# Reviewing a nanobody against Clostridium FliT

The starting design is a 112-residue nanobody (VHH) modelled against a helical face of FliT, a flagellar protein from Clostridium. All structures and binding effects here are predictions; none come from measurements. Numbering runs sequentially along each chain, without an antibody scheme.

Target sequence: MNELRESLVKFNKLTLKIINNIKEGNIDSIDSLMDDRQEIINLIESIDYSKEEFIEICTELKIIENNNELEKMIKNKKEELRNEIGELKVTRKANSGYNHRNSNGLIFSKKI

Starting binder: EVQLVESGGGLVQAGGSLRLSCVASGITLEFDAAAWYRQPPGNERDWVATIIDTYTYYADSVKGRFTVSRDNAKNTLYLQMNSLEPEDTATYYCWDADYNIWGQGTLVTVSS

Predicted starting complex, target first:
Amino acid sequence: MNELRESLVKFNKLTLKIINNIKEGNIDSIDSLMDDRQEIINLIESIDYSKEEFIEICTELKIIENNNELEKMIKNKKEELRNEIGELKVTRKANSGYNHRNSNGLIFSKKI
Amino acid sequence: EVQLVESGGGLVQAGGSLRLSCVASGITLEFDAAAWYRQPPGNERDWVATIIDTYTYYADSVKGRFTVSRDNAKNTLYLQMNSLEPEDTATYYCWDADYNIWGQGTLVTVSS
Repeated sequence: MNELRESLVKFNKLTLKIINNIKEGNIDSIDSLMDDRQEIINLIESIDYSKEEFIEICTELKIIENNNELEKMIKNKKEELRNEIGELKVTRKANSGYNHRNSNGLIFSKKI
Repeated sequence: EVQLVESGGGLVQAGGSLRLSCVASGITLEFDAAAWYRQPPGNERDWVATIIDTYTYYADSVKGRFTVSRDNAKNTLYLQMNSLEPEDTATYYCWDADYNIWGQGTLVTVSS
């Protein structure tokens, strides 16, 4: 049994599900799905695996590519909200209302 | 006991096509996240294709020639293999992520 592979498949399923929800305008569940994804990250951190095994599975599943797409979509959504606020008064408010979503891909960077 | 059963392998001429099928015995499986692997004679098992929900991923060596899919009505996972080359000769295995189970394999031989 490969606990790492199971966890990485579940991680990728959640990533793709969030991407689809954003594309469809279904934003109500995104926070809970992001929390579920973080729980999978925490589980992966507790698993004993080789760097080579981790890289192989991530490559198979296009995990890095999918995660990058999600981060881009979140960034674009924040920019849309910032632009709507900026049209009223201040176009360069550094602290838009939708900042500091801690979607941290940092875990995978550190592990690699 | 849940088991996956592959079928559809056989001998085919280079340039030909085959369609592999994978079903579960003992339970109904939807193959929400599933994959195909292959093991060439005397070599390690290599990843071929993965399907998660509606997204598909392929090894570079099969991209454009192979298609992974499923039929939700029949709870069957498929691998359509076109433009087969002698290098595609291998035992093909299906894998389901939710149950973390493998099939027994079906042999594909591509003659030159």

The binder's CDR2 lays I52 against target N12, K13 and L16, Y55 against L16, and T50 against L61. Its Y57 rests on K62 and hydrogen-bonds to N66. Binder A33 also meets target K13, which forms a salt bridge with D98 in CDR3, while W95 covers target V9. From the framework, Y37 and W47 reach target R5 and E60, respectively.

Each mutant is made from, and compared with, the best design so far, called the working design.

## 1. A97M

Binder A97, in CDR3, only grazes target V9. The sequence containing A97M is predicted to bind far more loosely. No reliable placement emerges, possibly because methionine needs more room than this spot offers.

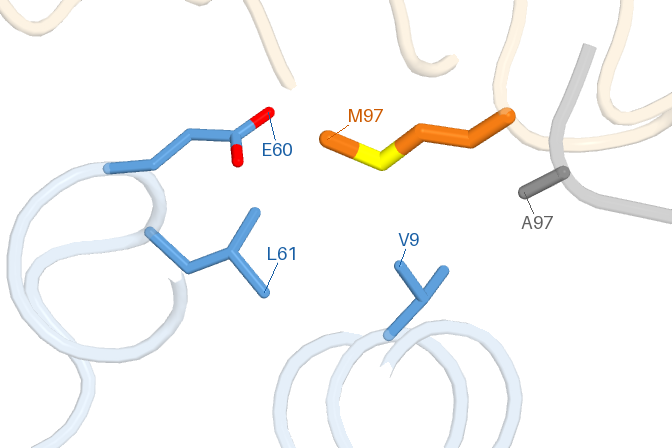
A97M near target V9, E60 and L61, with the old side chain gray, the new one orange and target residues blue. In every panel, a dashed line is a polar contact in that particular model; only those that persist from model to model count as bonds in the text.

## 2. Y57V and A97H

These replacements alter binder Y57, which contacts target K62 and N66, and A97, beside V9. Swapping them in is expected to leave a much weaker binder. Its position is uncertain. Valine cannot supply tyrosine's hydrogen bond and histidine may crowd V9, so either could be responsible.

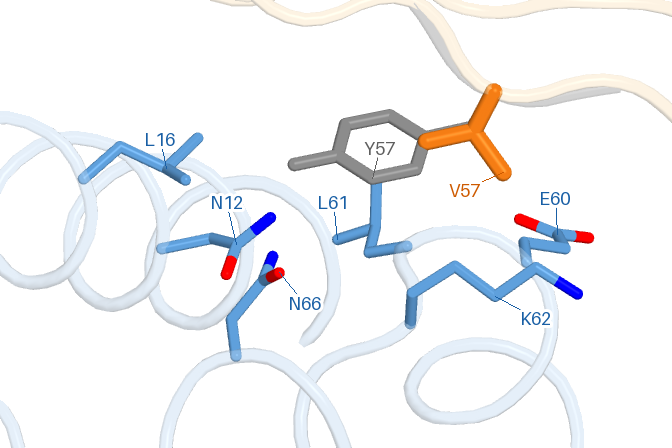
Y57V overlaid on the earlier pose, with target L61, K62 and N66.

## 3. I52V and Y57R

Binder I52 nestles against target N12, K13 and L16, and Y57 lies along K62. Together, the changes sharply decrease predicted affinity. The complex has no dependable arrangement. Valine may underfill its site, while arginine could be repelled by K62.

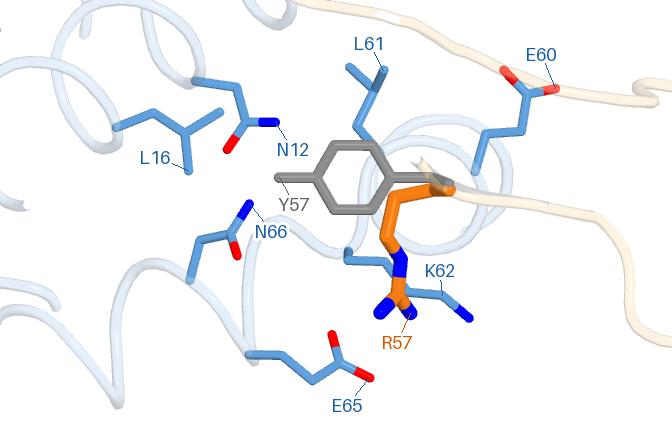
Y57R overlaid on the earlier pose, with target K62, E65 and N66.

## 4. D53S, Y57I and W95D

Binder D53 brushes target N20, Y57 meets K62 and N66, and W95 covers V9. With these replacements, the modelled hold loosens greatly. No convincing pose remains. Losing both aromatic rings and putting a charge beside nonpolar V9 are plausible costs, though none is isolated.

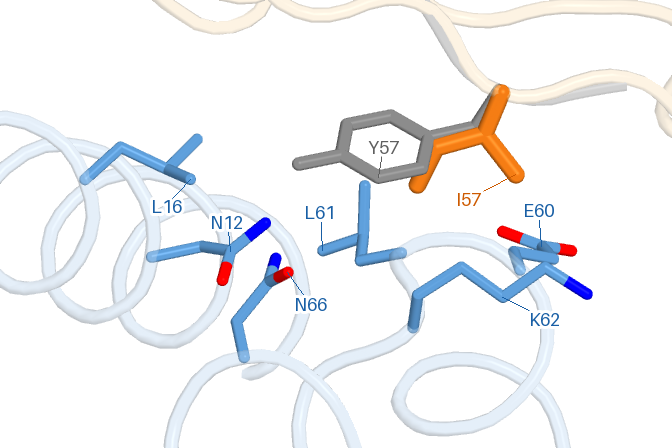
Y57I overlaid on the earlier pose, with target L61, K62 and N66.

## 5. A33L, I52L and Y99P

Binder A33 and I52 both touch target K13, whereas Y99 has no lasting partner. The sequence containing all three replacements is predicted to bind much more loosely. Its placement is unresolved. The leucines may fit poorly around K13, or proline may bend CDR3 beside the D98 salt bridge.

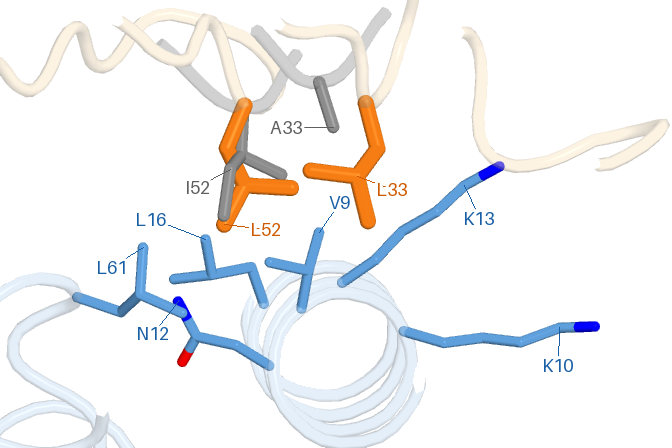
I52L and A33L near target N12, K13 and L16.

## 6. Y57F and A97F

Binder Y57 offers its hydroxyl-bearing side chain to target K62 and N66, and A97 skims V9. Swapping in phenylalanine at both is expected to leave a far weaker binder. Again the pose is unreliable. Enlarging position 97 has already proved costly alone, so the missing hydroxyl need not be the cause.

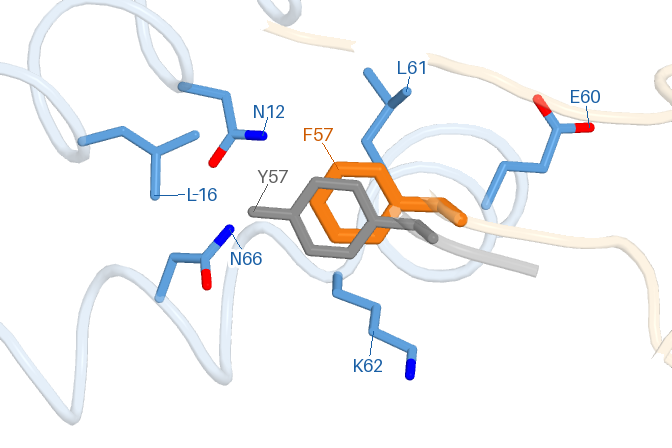
Y57F near target L61, K62 and N66.

## 7. D53T and Y57W

Binder D53 lies at the fringe of target N20, and Y57 hydrogen-bonds to N66. These changes greatly decrease computed affinity. No clear binding mode appears. Tryptophan may not reproduce tyrosine's geometry, but its effect cannot be separated from threonine's.

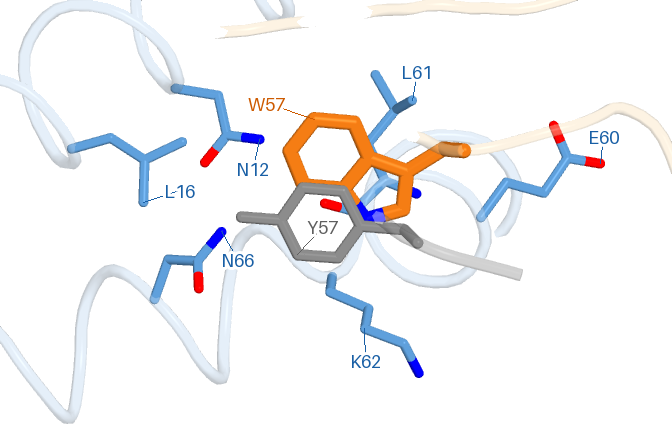
Y57W near target L61, K62 and N66.

## 8. D32Y

Binder D32, in CDR1, makes only glancing contact with target K13. With D32Y, the predicted hold tightens greatly. Tyrosine lies against K13 and K17, probably gaining from contact between its ring and the lysines' hydrocarbon stems. This mutant becomes the working design.

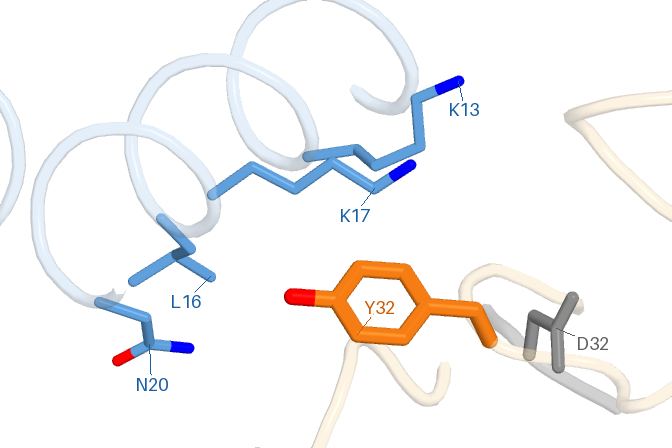
D32Y near target K13, L16, K17 and N20.

## 9. T50V, D53F and N100D

In the working design, binder T50 touches target V9 and L61, D53 hydrogen-bonds to N20, and N100 skirts E6 and K10. The sequence containing these replacements is predicted to bind far more loosely. It lacks a trustworthy pose. Phenylalanine cannot keep the bond to N20, but any of the changes could contribute.

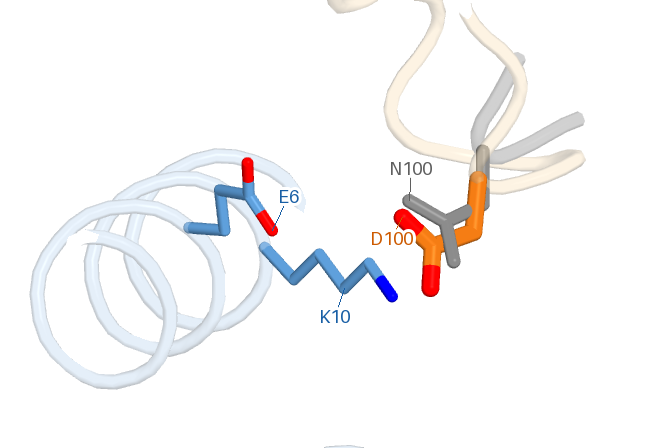
N100D near target E6 and K10.

## 10. T50V

Binder T50 sits against target V9 and L61. Swapping in valine alone is expected to leave a much weaker binder. Its placement is uncertain, and the contacts do not explain why: valine is similar in size and should suit these nonpolar neighbors.

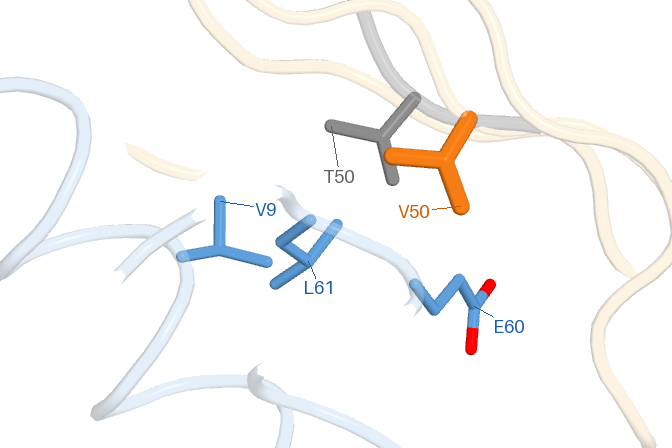
T50V near target V9, E60 and L61.

## 11. T50N

This replacement puts an amide where binder T50 meets target V9 and L61. The change sharply decreases predicted affinity. No settled pose results. Since both a polar and a nonpolar replacement fare badly, this working design may depend on threonine's particular fit.

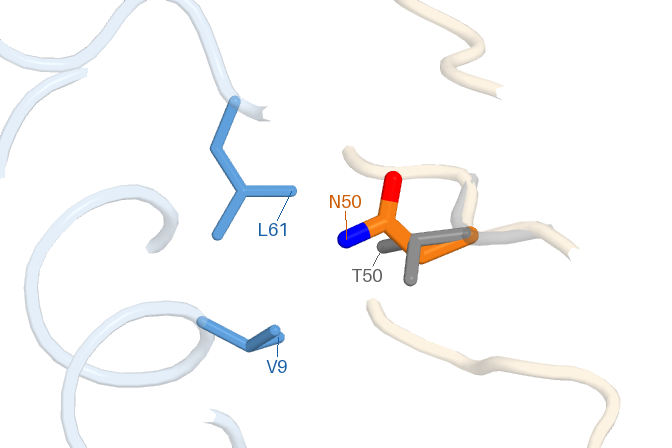
T50N overlaid on the earlier pose, with target V9 and L61.

## 12. Y32D, T50V and D53F

Binder Y32 lies on target K13 and K17, T50 on V9 and L61, and D53 bonds to N20. With these replacements, the modelled hold tightens. The restored D32 only brushes K13, V50 keeps threonine's partners, and F53 spreads across K13, L16 and K17.

Phenylalanine seems to take over tyrosine's role while also reaching L16. The two rings might compete for this patch when both are present, as in mutant 9. No single replacement can be credited, and valine's effect at 50 evidently depends on its surroundings. All three carry forward into the working design.

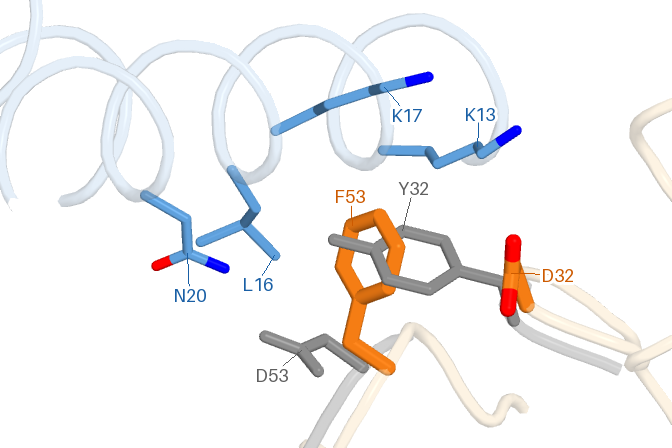
D53F and Y32D near target K13, L16, K17 and N20.

## 13. D32Y, W95I and N100W

Binder D32 grazes target K13, W95 lies across E6, V9 and K10, and N100 lightly touches E6 and K10. The sequence containing these replacements is predicted to bind far more loosely. The binder moves to another surface, with Y32 on target I27, I95 on L88, and W100 on E80, L81, E84 and L88. Losing W95 may remove an anchor, though the other changes could also drive the move.

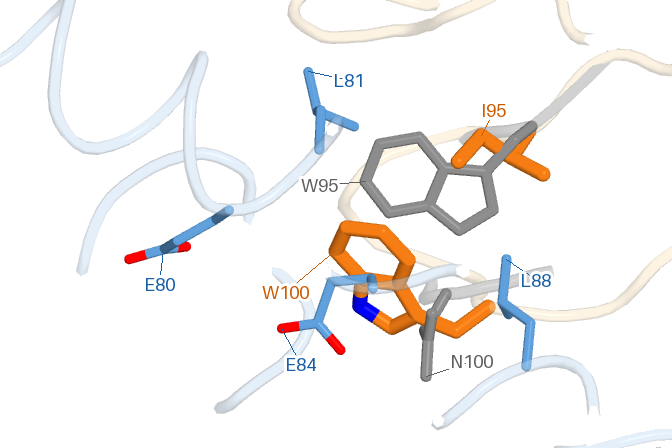
N100W and W95I near target E80, L81, E84 and L88, with the old binder overlaid on the new pose.

## 14. T28I and N100D

Binder T28, in CDR1, has no persistent target contact, and N100 sits at the edge of target E6 and K10. Swapping in this pair is expected to leave a stronger binder. D100 rests against K10 and forms a salt bridge with it, binder Y37 gains contact with target N2, and I28 stays clear. The charge pairing is the likeliest reason, though it is not tested alone. Both replacements enter the working design.

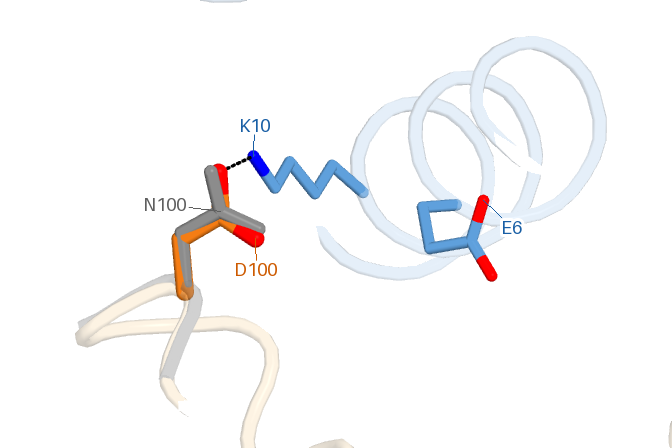
N100D near target E6 and K10.

## 15. A97E

Binder A97 now skims target V9 and K10. The A97E change greatly decreases predicted affinity. Glutamate touches K10 and forms salt bridges with K10 and K13, but binder W95 and D100 lose their close fit against K10. Y37 leaves target N2, and D100 lies near the like-charged E6. As may happen with the other larger residues at 97, glutamate seems to displace its neighbors, outweighing the new bridges.

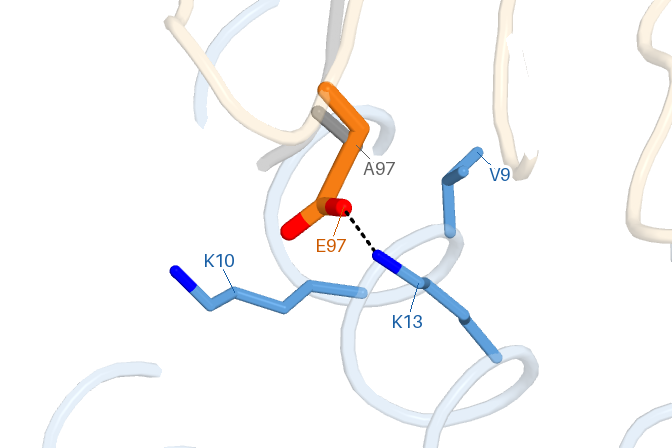
A97E near target V9, K10 and K13.

## 16. D32V, F53N and Y55W

Binder D32 brushes target K13, F53 covers K13, L16 and K17, and Y55 leans on L16. With these replacements, the computed hold loosens greatly. No credible pose is found. Neither 32 nor 53 now offers a ring to the lysines, a plausible cost, although tryptophan may also fit badly.

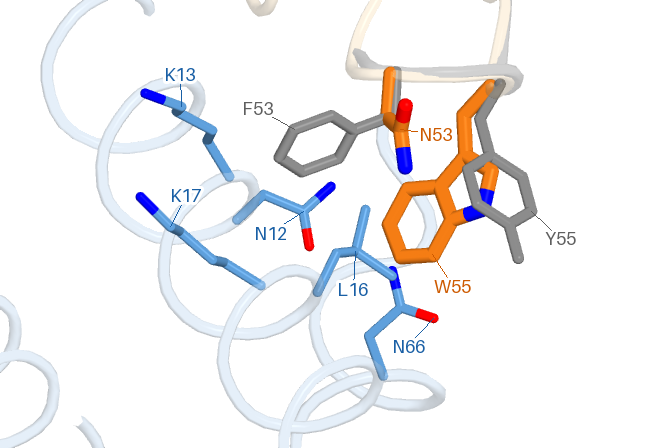
Y55W and F53N overlaid on the earlier pose, with target K13, L16 and K17.

## What the target wants

The best design overall is mutant 14, which differs from the start by T28I, T50V, D53F and N100D. It is predicted to bind far more tightly, with a confidently modelled interface.

Final binder: EVQLVESGGGLVQAGGSLRLSCVASGIILEFDAAAWYRQPPGNERDWVAVIIFTYTYYADSVKGRFTVSRDNAKNTLYLQMNSLEPEDTATYYCWDADYDIWGQGTLVTVSS

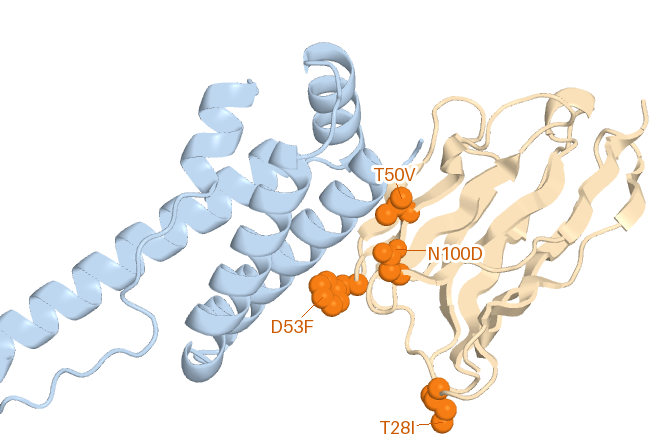
The final complex, with the target pale blue, the binder pale orange and side chains that differ from the start as orange spheres.

The predictions favor nonpolar cover along the target helix running from E6 to K17, with acidic partners for its lysines. An aromatic ring suits the K13 and K17 patch, supplied by binder Y32 or, in the best design, F53. Binder I52 and Y55 cover target L16, A33 meets K13, and W95 spans E6, V9 and K10. Aspartates at binder 98 and 100 pair with target K13 and K10, respectively.

Binder V50 and Y57 rest on target L61. The framework contributes too: Y37 touches target N2 and hydrogen-bonds to E6, W47 meets R5 and E60, and W102 lies against E6.

The predictions argue against enlarging binder A97, even to add salt bridges. They also favor keeping I52, Y57 and W95, although these are only ever replaced alongside other residues. Pairing Y32 with F53 has no support, and valine at 50 fares well only in designs carrying D32 and F53.